A histidine flanked along its strand by two tyrosines marked this aromatic-rich site on a DUF1566 domain-containing protein from Acinetobacter. The binder was a nanobody, numbered sequentially along its chain. All structures and outcomes were computed, with each change judged from a predicted interface rather than by measurement.

Target sequence: MSNIGINELDQGIWTDPNTGLIWARISIGQEWINGQCIGDAQEFNWDDANHACQGFRLAGFSDWRLPTREELETIKDGCYPEKMLFQPQGDSRVYWSSSVNDCNVDTAWYVHFGNDYSHPYYKYNDTFYVRAVR

Starting nanobody: QVQLQESGGGLVQAGGSLRLSCAASGTISNFFEMGWYRQAPGKEREFVATIIGEGATYYADSVKGRFTISRDNAKNTVYLQMNSLKPEDTAVYYCAVSEGGRAATYYWGQGTQVTVSS

Backbone model:
Amino acid sequence: MSNIGINELDQGIWTDPNTGLIWARISIGQEWINGQCIGDAQEFNWDDANHACQGFRLAGFSDWRLPTREELETIKDGCYPEKMLFQPQGDSRVYWSSSVNDCNVDTAWYVHFGNDYSHPYYKYNDTFYVRAVR
Amino acid sequence: QVQLQESGGGLVQAGGSLRLSCAASGTISNFFEMGWYRQAPGKEREFVATIIGEGATYYADSVKGRFTISRDNAKNTVYLQMNSLKPEDTAVYYCAVSEGGRAATYYWGQGTQVTVSS
Repeated sequence: MSNIGINELDQGIWTDPNTGLIWARISIGQEWINGQCIGDAQEFNWDDANHACQGFRLAGFSDWRLPTREELETIKDGCYPEKMLFQPQGDSRVYWSSSVNDCNVDTAWYVHFGNDYSHPYYKYNDTFYVRAVR
Repeated sequence: QVQLQESGGGLVQAGGSLRLSCAASGTISNFFEMGWYRQAPGKEREFVATIIGEGATYYADSVKGRFTISRDNAKNTVYLQMNSLKPEDTAVYYCAVSEGGRAATYYWGQGTQVTVSS
């Protein structure tokens, strides 16, 4: 969906036409200024990732959340999400999902965009990036 | 610091096999992830396979069923057994390792050439 008069891309968001989800074009820690992504993405442990989404504000929206594993996987395979949202420097683009691993609740799933897989990891040990969705 | 030494590349006829090795040296052990990428002339580097922790493996669709990744943690070494090789597998193969679940940092090898002739 597009809005007449304002290009959502210029507002730092993107609506995936296949899912209807609205994605932040920046990772949390970056800013959208004058049509450009500025600054470095911040890494979070899993609990902090959820809290960061609750406090995240972009394009007039305040109802951002951490995406599920399945939702993140929808933006791996097209030319739109990777090329439009963020061109990270470095070889790994690993993002937390809100999905807890049913087999070990101390872990939650992450999605590795560079290598196109997901895997559970401990919620508290290390940090990953966050891409908010609504 | 981590230094990566790939070996096992070479020239092989289609249908043949090669085994790549990558030994990591330095003060770091227990890499969270060890993997392989490849780059053919004129193409972007692409993911081939990775092994996480003690055994979870993931493969690019183009190599599933033909390639097998494994690791020997005592030697800090990752292997790629490549069977049923095709000319499309011709590329420089790079080893990559990550020491933790951190989002941004791999250590990379210098690469080893694999050439598959028809």

The starting design had no reliable modelled pose and served as the first running best. Every replacement was made in the binder.

## Mutant 1

The binder with Phe32 to Val in CDR1 and Tyr58 to His in CDR2 was a weaker predicted hit than the running best. Both replacements shrank aromatic side chains, but neither design docked convincingly, so no contacts explained the decline.

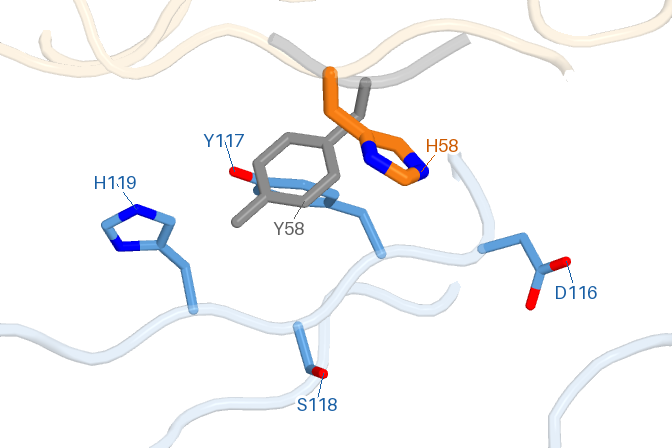
Tyr58 to His near target Tyr117 and His119, with the old side chain gray, the new one orange and target residues blue. Each close-up shows one of several predicted models, with close polar atoms joined by dashes; only those that persist from model to model count as bonds in the text.

## Mutant 2

Thr50 to Met and Ile52 to Tyr, checked together in silico, looked like a downgrade. Both added bulk to CDR2, and the pose remained too uncertain to interpret.

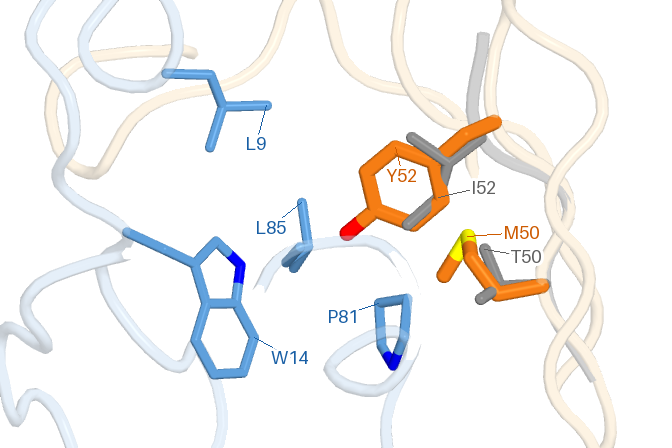
Thr50 to Met and Ile52 to Tyr near target Trp14 and Leu85, with the old binder laid onto the new pose.

## Mutant 3

Ile52 to Asp with Ala103 to Val was expected to weaken binding. CDR2 gained a charge and CDR3 a branched side chain, again without a dependable pose.

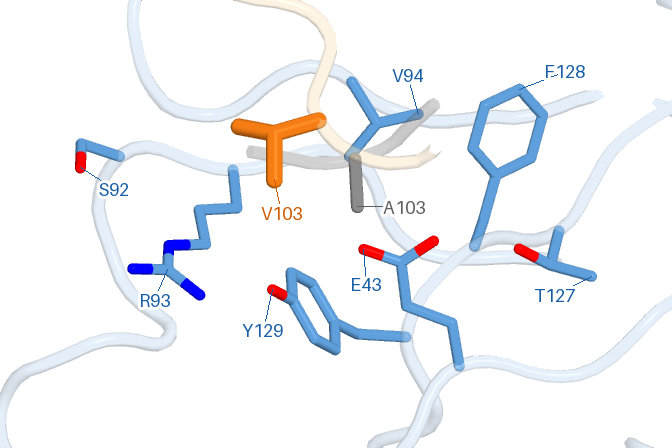
Ala103 to Val near target Glu43, Val94 and Phe128.

## Mutant 4

The variant with Phe32 to Glu, Tyr58 to Phe and Ala103 to Lys was a worse predicted binder than the running best. With two new charges, one hydroxyl fewer and still no settled pose, the cause was unclear.

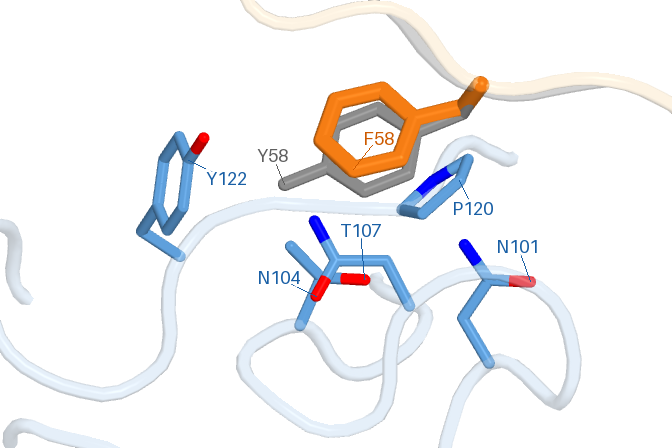
Tyr58 to Phe near target Pro120 and Tyr122, with the old binder laid onto the new pose.

## Mutant 5

The binder received Glu54 to Asp, Tyr58 to Phe and Gly100 to Pro, and the predicted outcome was a large improvement. A defined pose emerged. In CDR2, Asp54 hydrogen-bonded to target His119, while Phe58 lay against target Tyr117 and His119. Pro100 only grazed target Asp126, though it may have stiffened CDR3. No replacement could take sole credit, and all three were carried into the new running best.

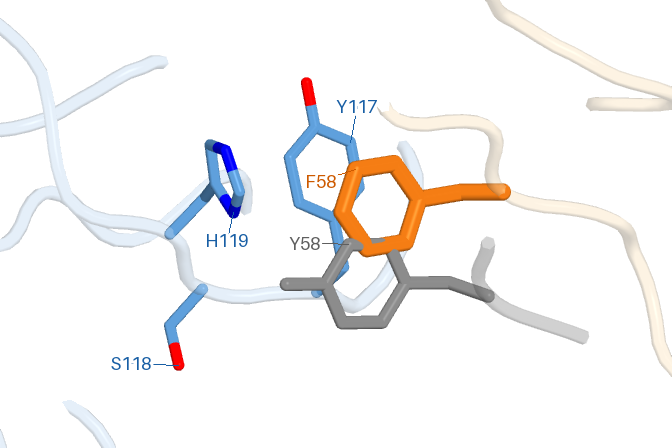
Tyr58 to Phe beside target Tyr117 and His119.

## Mutant 6

The binder with Phe32 to Tyr was a weaker predicted hit than the running best. Phe32 had nestled among target Tyr110, Tyr121 and Phe128. Tyrosine added a hydrogen bond to Tyr110 but lost Phe128. Binder Ile52 also left Tyr121, and the backbone of binder Arg102 and Ala103 lost its bonds to target Asp126. Accommodating the hydroxyl apparently cost more than its bond returned.

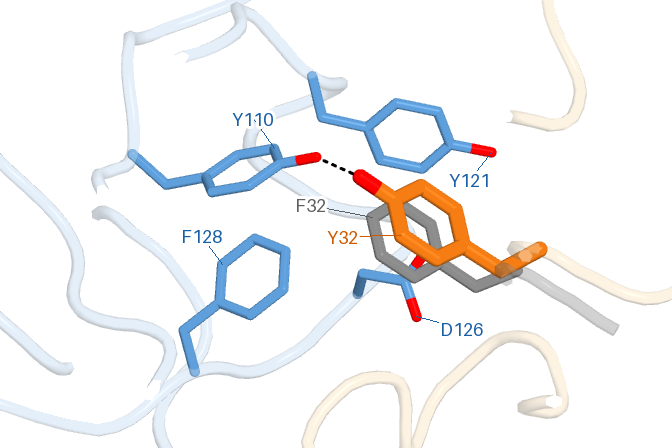
Phe32 to Tyr among target Tyr110, Tyr121 and Phe128.

## Mutant 7

Phe32 to Leu, Arg102 to Val and Tyr106 to Gln looked like a downgrade in silico. Leu32 no longer reached target Tyr110. Val102 gave up arginine's salt bridge to target Glu43 and its backbone bond to Asp126, and Gln106 lost the hydrogen bond to target His112. Binder residues 103 and 104 shed backbone bonds too, so the losses were too widespread to assign to one replacement.

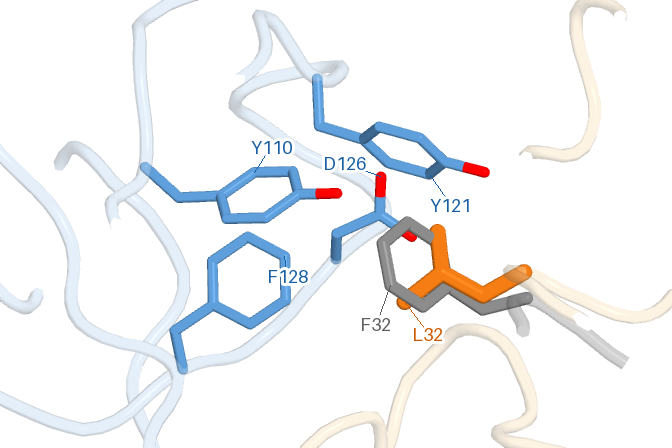
Phe32 to Leu among target Tyr110, Tyr121 and Phe128.

## Mutant 8

Asp54 to Ser was expected to weaken binding greatly. Serine merely brushed target His119, where aspartate had formed a hydrogen bond, probably because it was shorter and uncharged. In CDR3, the Arg102 salt bridge to target Glu43 and the Ala103 backbone bond to target Asp126 also disappeared.

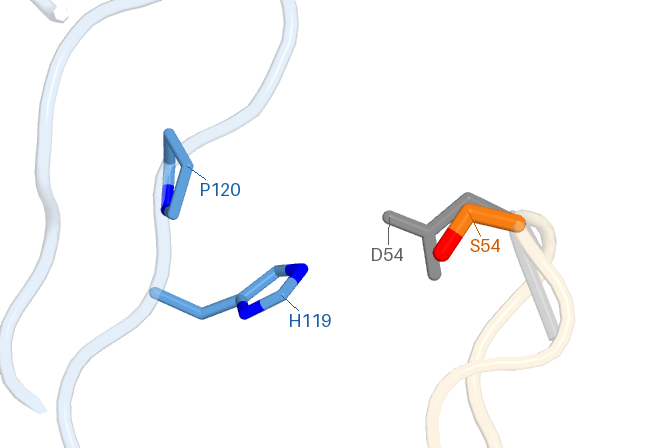
Asp54 to Ser beside target His119 and Pro120.

## Mutant 9

The Ala104 to Leu variant was a better predicted binder than the running best. Alanine had touched target Glu43 and Tyr129; leucine kept both and extended from CDR3 to target Ser92, Val94 and Phe128. Filling this partly hydrophobic patch seemed to outweigh the polar losses, which included the Arg102 salt bridge and hydrogen bonds from binder residues 103 to 105. Leu104 joined the running best.

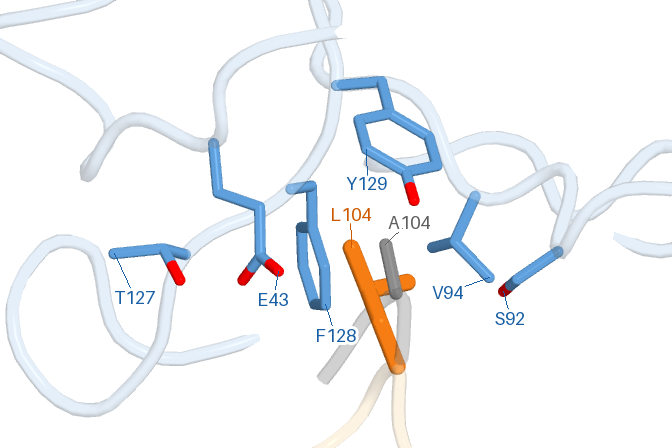
Ala104 to Leu among target Glu43, Val94, Phe128 and Tyr129.

## Mutant 10

The binder received Asp54 to Leu, Phe58 to Trp and Leu104 to Tyr, and the predicted outcome was a steep decline. The model could no longer place it reliably. Removing the partner of target His119, crowding two packing positions with larger rings, or both could have been responsible.

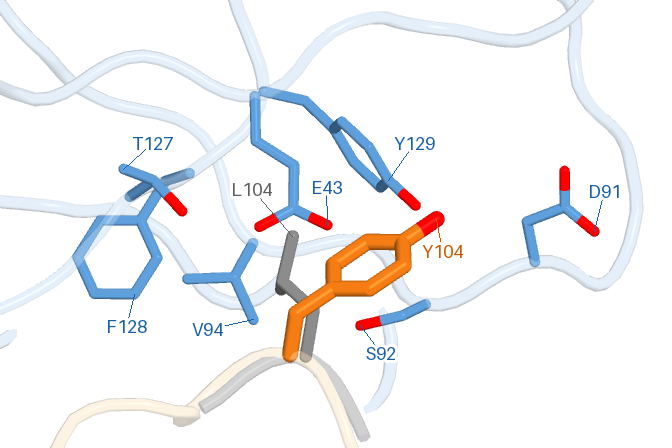
Leu104 to Tyr near target Val94, Phe128 and Tyr129, with the variant laid onto the earlier design's pose.

## Mutant 11

The binder with Glu99 to Trp and Leu104 to Phe was a weaker predicted hit than the running best. Glu99 had only skimmed target Asp126, and tryptophan found no lasting partner. Phe104 retained just target Glu43 from leucine's contacts, suggesting that a rigid ring fitted the patch poorly. The Ala103 backbone also lost target Asp126.

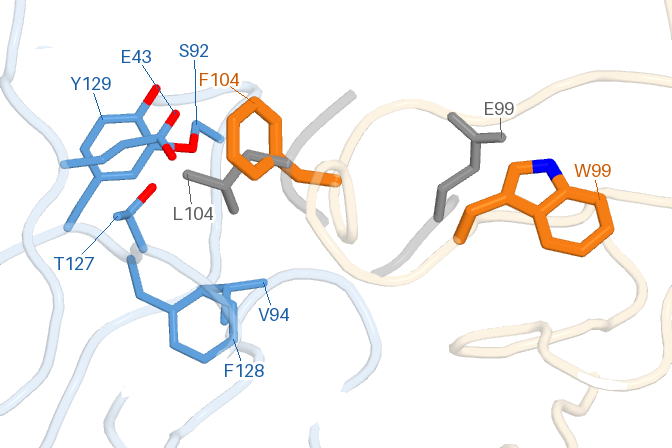
Glu99 to Trp and Leu104 to Phe, with target Glu43, Val94 and Phe128.

## Mutant 12

Checked in silico, Phe58 to Leu looked like a major downgrade. Leucine kept target Tyr117 but lost His119, and binder Leu104 slipped away from target Ser92. A flat ring probably covered this part of the strand better than a branched aliphatic chain.

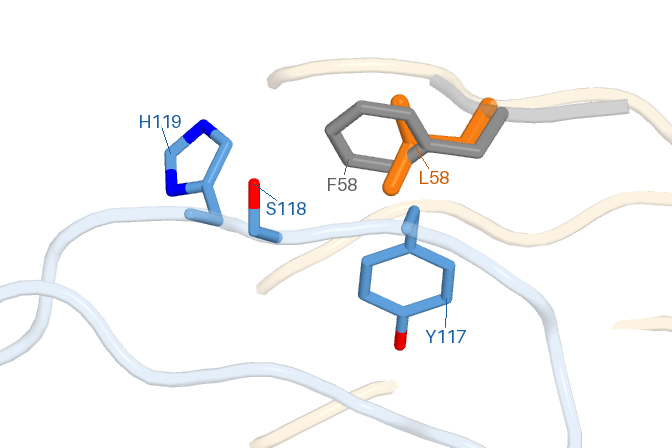
Phe58 to Leu beside target Tyr117 and His119.

## Mutant 13

Ile52 to Pro with Leu104 to Gly was expected to weaken binding. Pro52 made only glancing contact with target Tyr117 and His119, where isoleucine had packed, and Gly104 left leucine's patch largely empty. The Ala103 backbone traded target Asp126 for Ser92. New packing by binder Asp54 and Tyr106 evidently did not compensate.

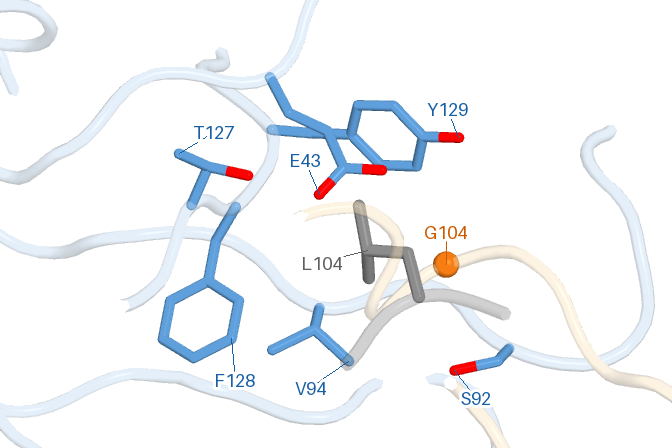
Leu104 to Gly among target Glu43, Val94, Phe128 and Tyr129.

## Mutant 14

The Asp54 to Gly variant was a worse predicted binder than the running best. Both the hydrogen bond and the packing with target His119 vanished, while binder Tyr106 gained a bond to target Asn115. As with serine, the result pointed to the value of the carboxylate, although the contacts did not clearly explain why glycine cost less.

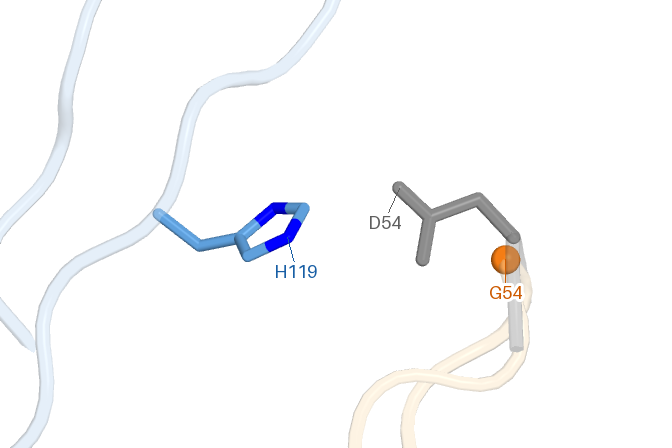
Asp54 to Gly beside target His119.

## Mutant 15

The binder received Phe32 to Tyr, Leu104 to Met and Tyr106 to Phe, and the predicted outcome was a decline. Met104 preserved all of leucine's partners. Tyr32 again bonded to target Tyr110 while losing Phe128, and Phe106 lacked the hydroxyl to bond with target His112. Binder Ile52 also left target Tyr117. The aromatic replacements were the likelier causes, though methionine was never tested alone.

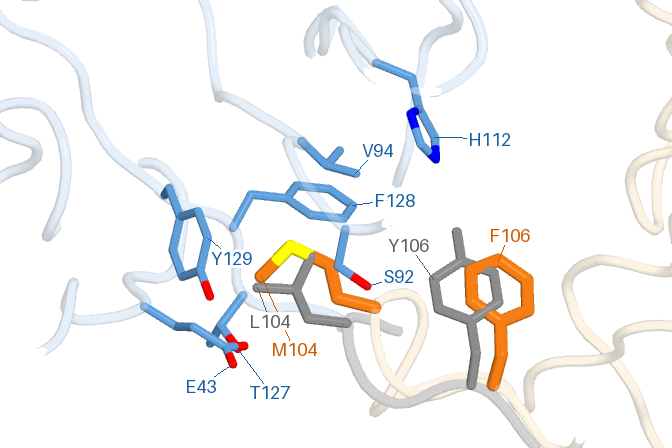
Leu104 to Met and Tyr106 to Phe, with target Val94, His112 and Phe128.

## Mutant 16

The binder with Glu33 to Thr, Pro100 to Trp and Leu104 to Phe was a far weaker predicted hit than the running best, and its pose became unreliable. Glu33 in CDR1 had hydrogen-bonded to target His112, Asn115 and Tyr117, a network that short, neutral threonine was unlikely to sustain. The two bulky CDR3 replacements may also have contributed.

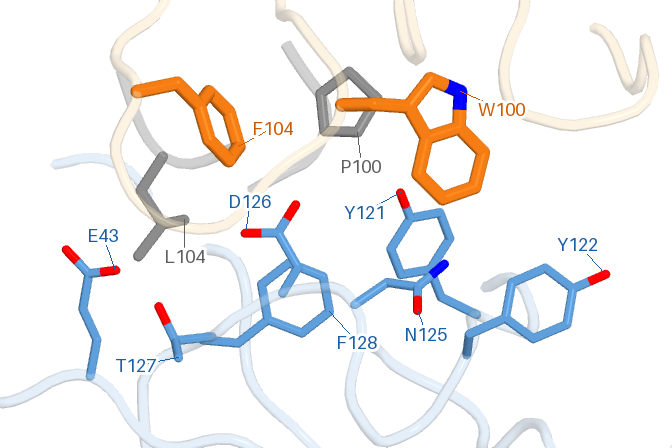
Pro100 to Trp and Leu104 to Phe near target Tyr121, Asp126 and Phe128, with the variant laid onto the earlier design's pose.

## Mutant 17

Met34 to Ala and Ile52 to Leu looked like an upgrade in silico. Position 34 in CDR1 made no persistent target contact either way, and Leu52 rested against target Tyr117 and His119 as isoleucine had. The contacts did not explain the gain; a subtler fit or altered internal packing was possible. Both replacements were kept.

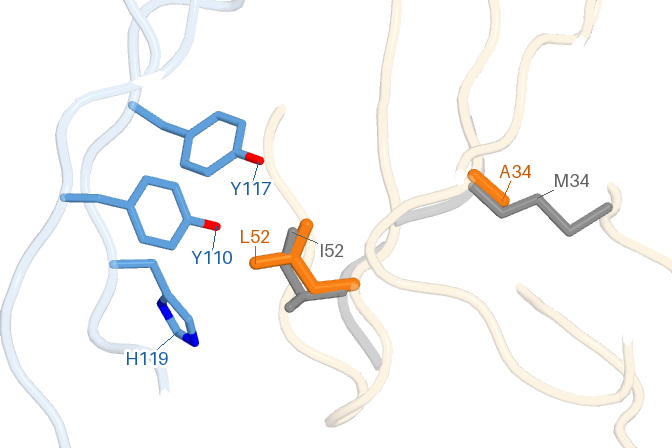
Met34 to Ala and Ile52 to Leu, with target Tyr110, Tyr117 and His119.

## What the predictions favored

Mutant 17 was the overall best, with a confidently modelled interface and far better predicted binding than the start. It carried Ala34, Leu52, Asp54, Phe58, Pro100 and Leu104.

Final nanobody: QVQLQESGGGLVQAGGSLRLSCAASGTISNFFEAGWYRQAPGKEREFVATILGDGATFYADSVKGRFTISRDNAKNTVYLQMNSLKPEDTAVYYCAVSEPGRALTYYWGQGTQVTVSS

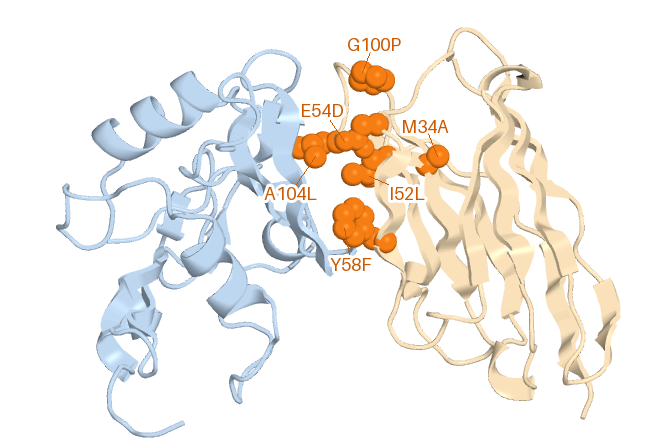
The final complex, with the target pale blue, the binder pale orange and side chains differing from the start as orange spheres.

The predictions favored hydrophobic packing supported by well-placed polar groups. Single replacements gave the clearest evidence: aspartate at binder position 54 for target His119, phenylalanine at 58 against Tyr117, phenylalanine at 32 among Tyr110, Tyr121 and Phe128, and leucine at 104 across Glu43, Val94, Phe128 and Tyr129.

Other contacts were less directly tested. Binder Leu52 and Thr50 covered target Tyr117, Glu33 bonded to His112, Asn115 and Tyr117, and the Tyr106 hydroxyl met His112. Framework Tyr37 and Phe47 lay against target Asn115, and the backbone of binder residues 101 to 103 held target Asp126.

The predictions argued against serine or glycine at 54, leucine at 58 and a hydroxyl on the ring at 32. On weaker evidence from combined replacements, they also disfavored shortening Glu33, removing the Tyr106 hydroxyl, and placing either glycine or an aromatic ring at 104.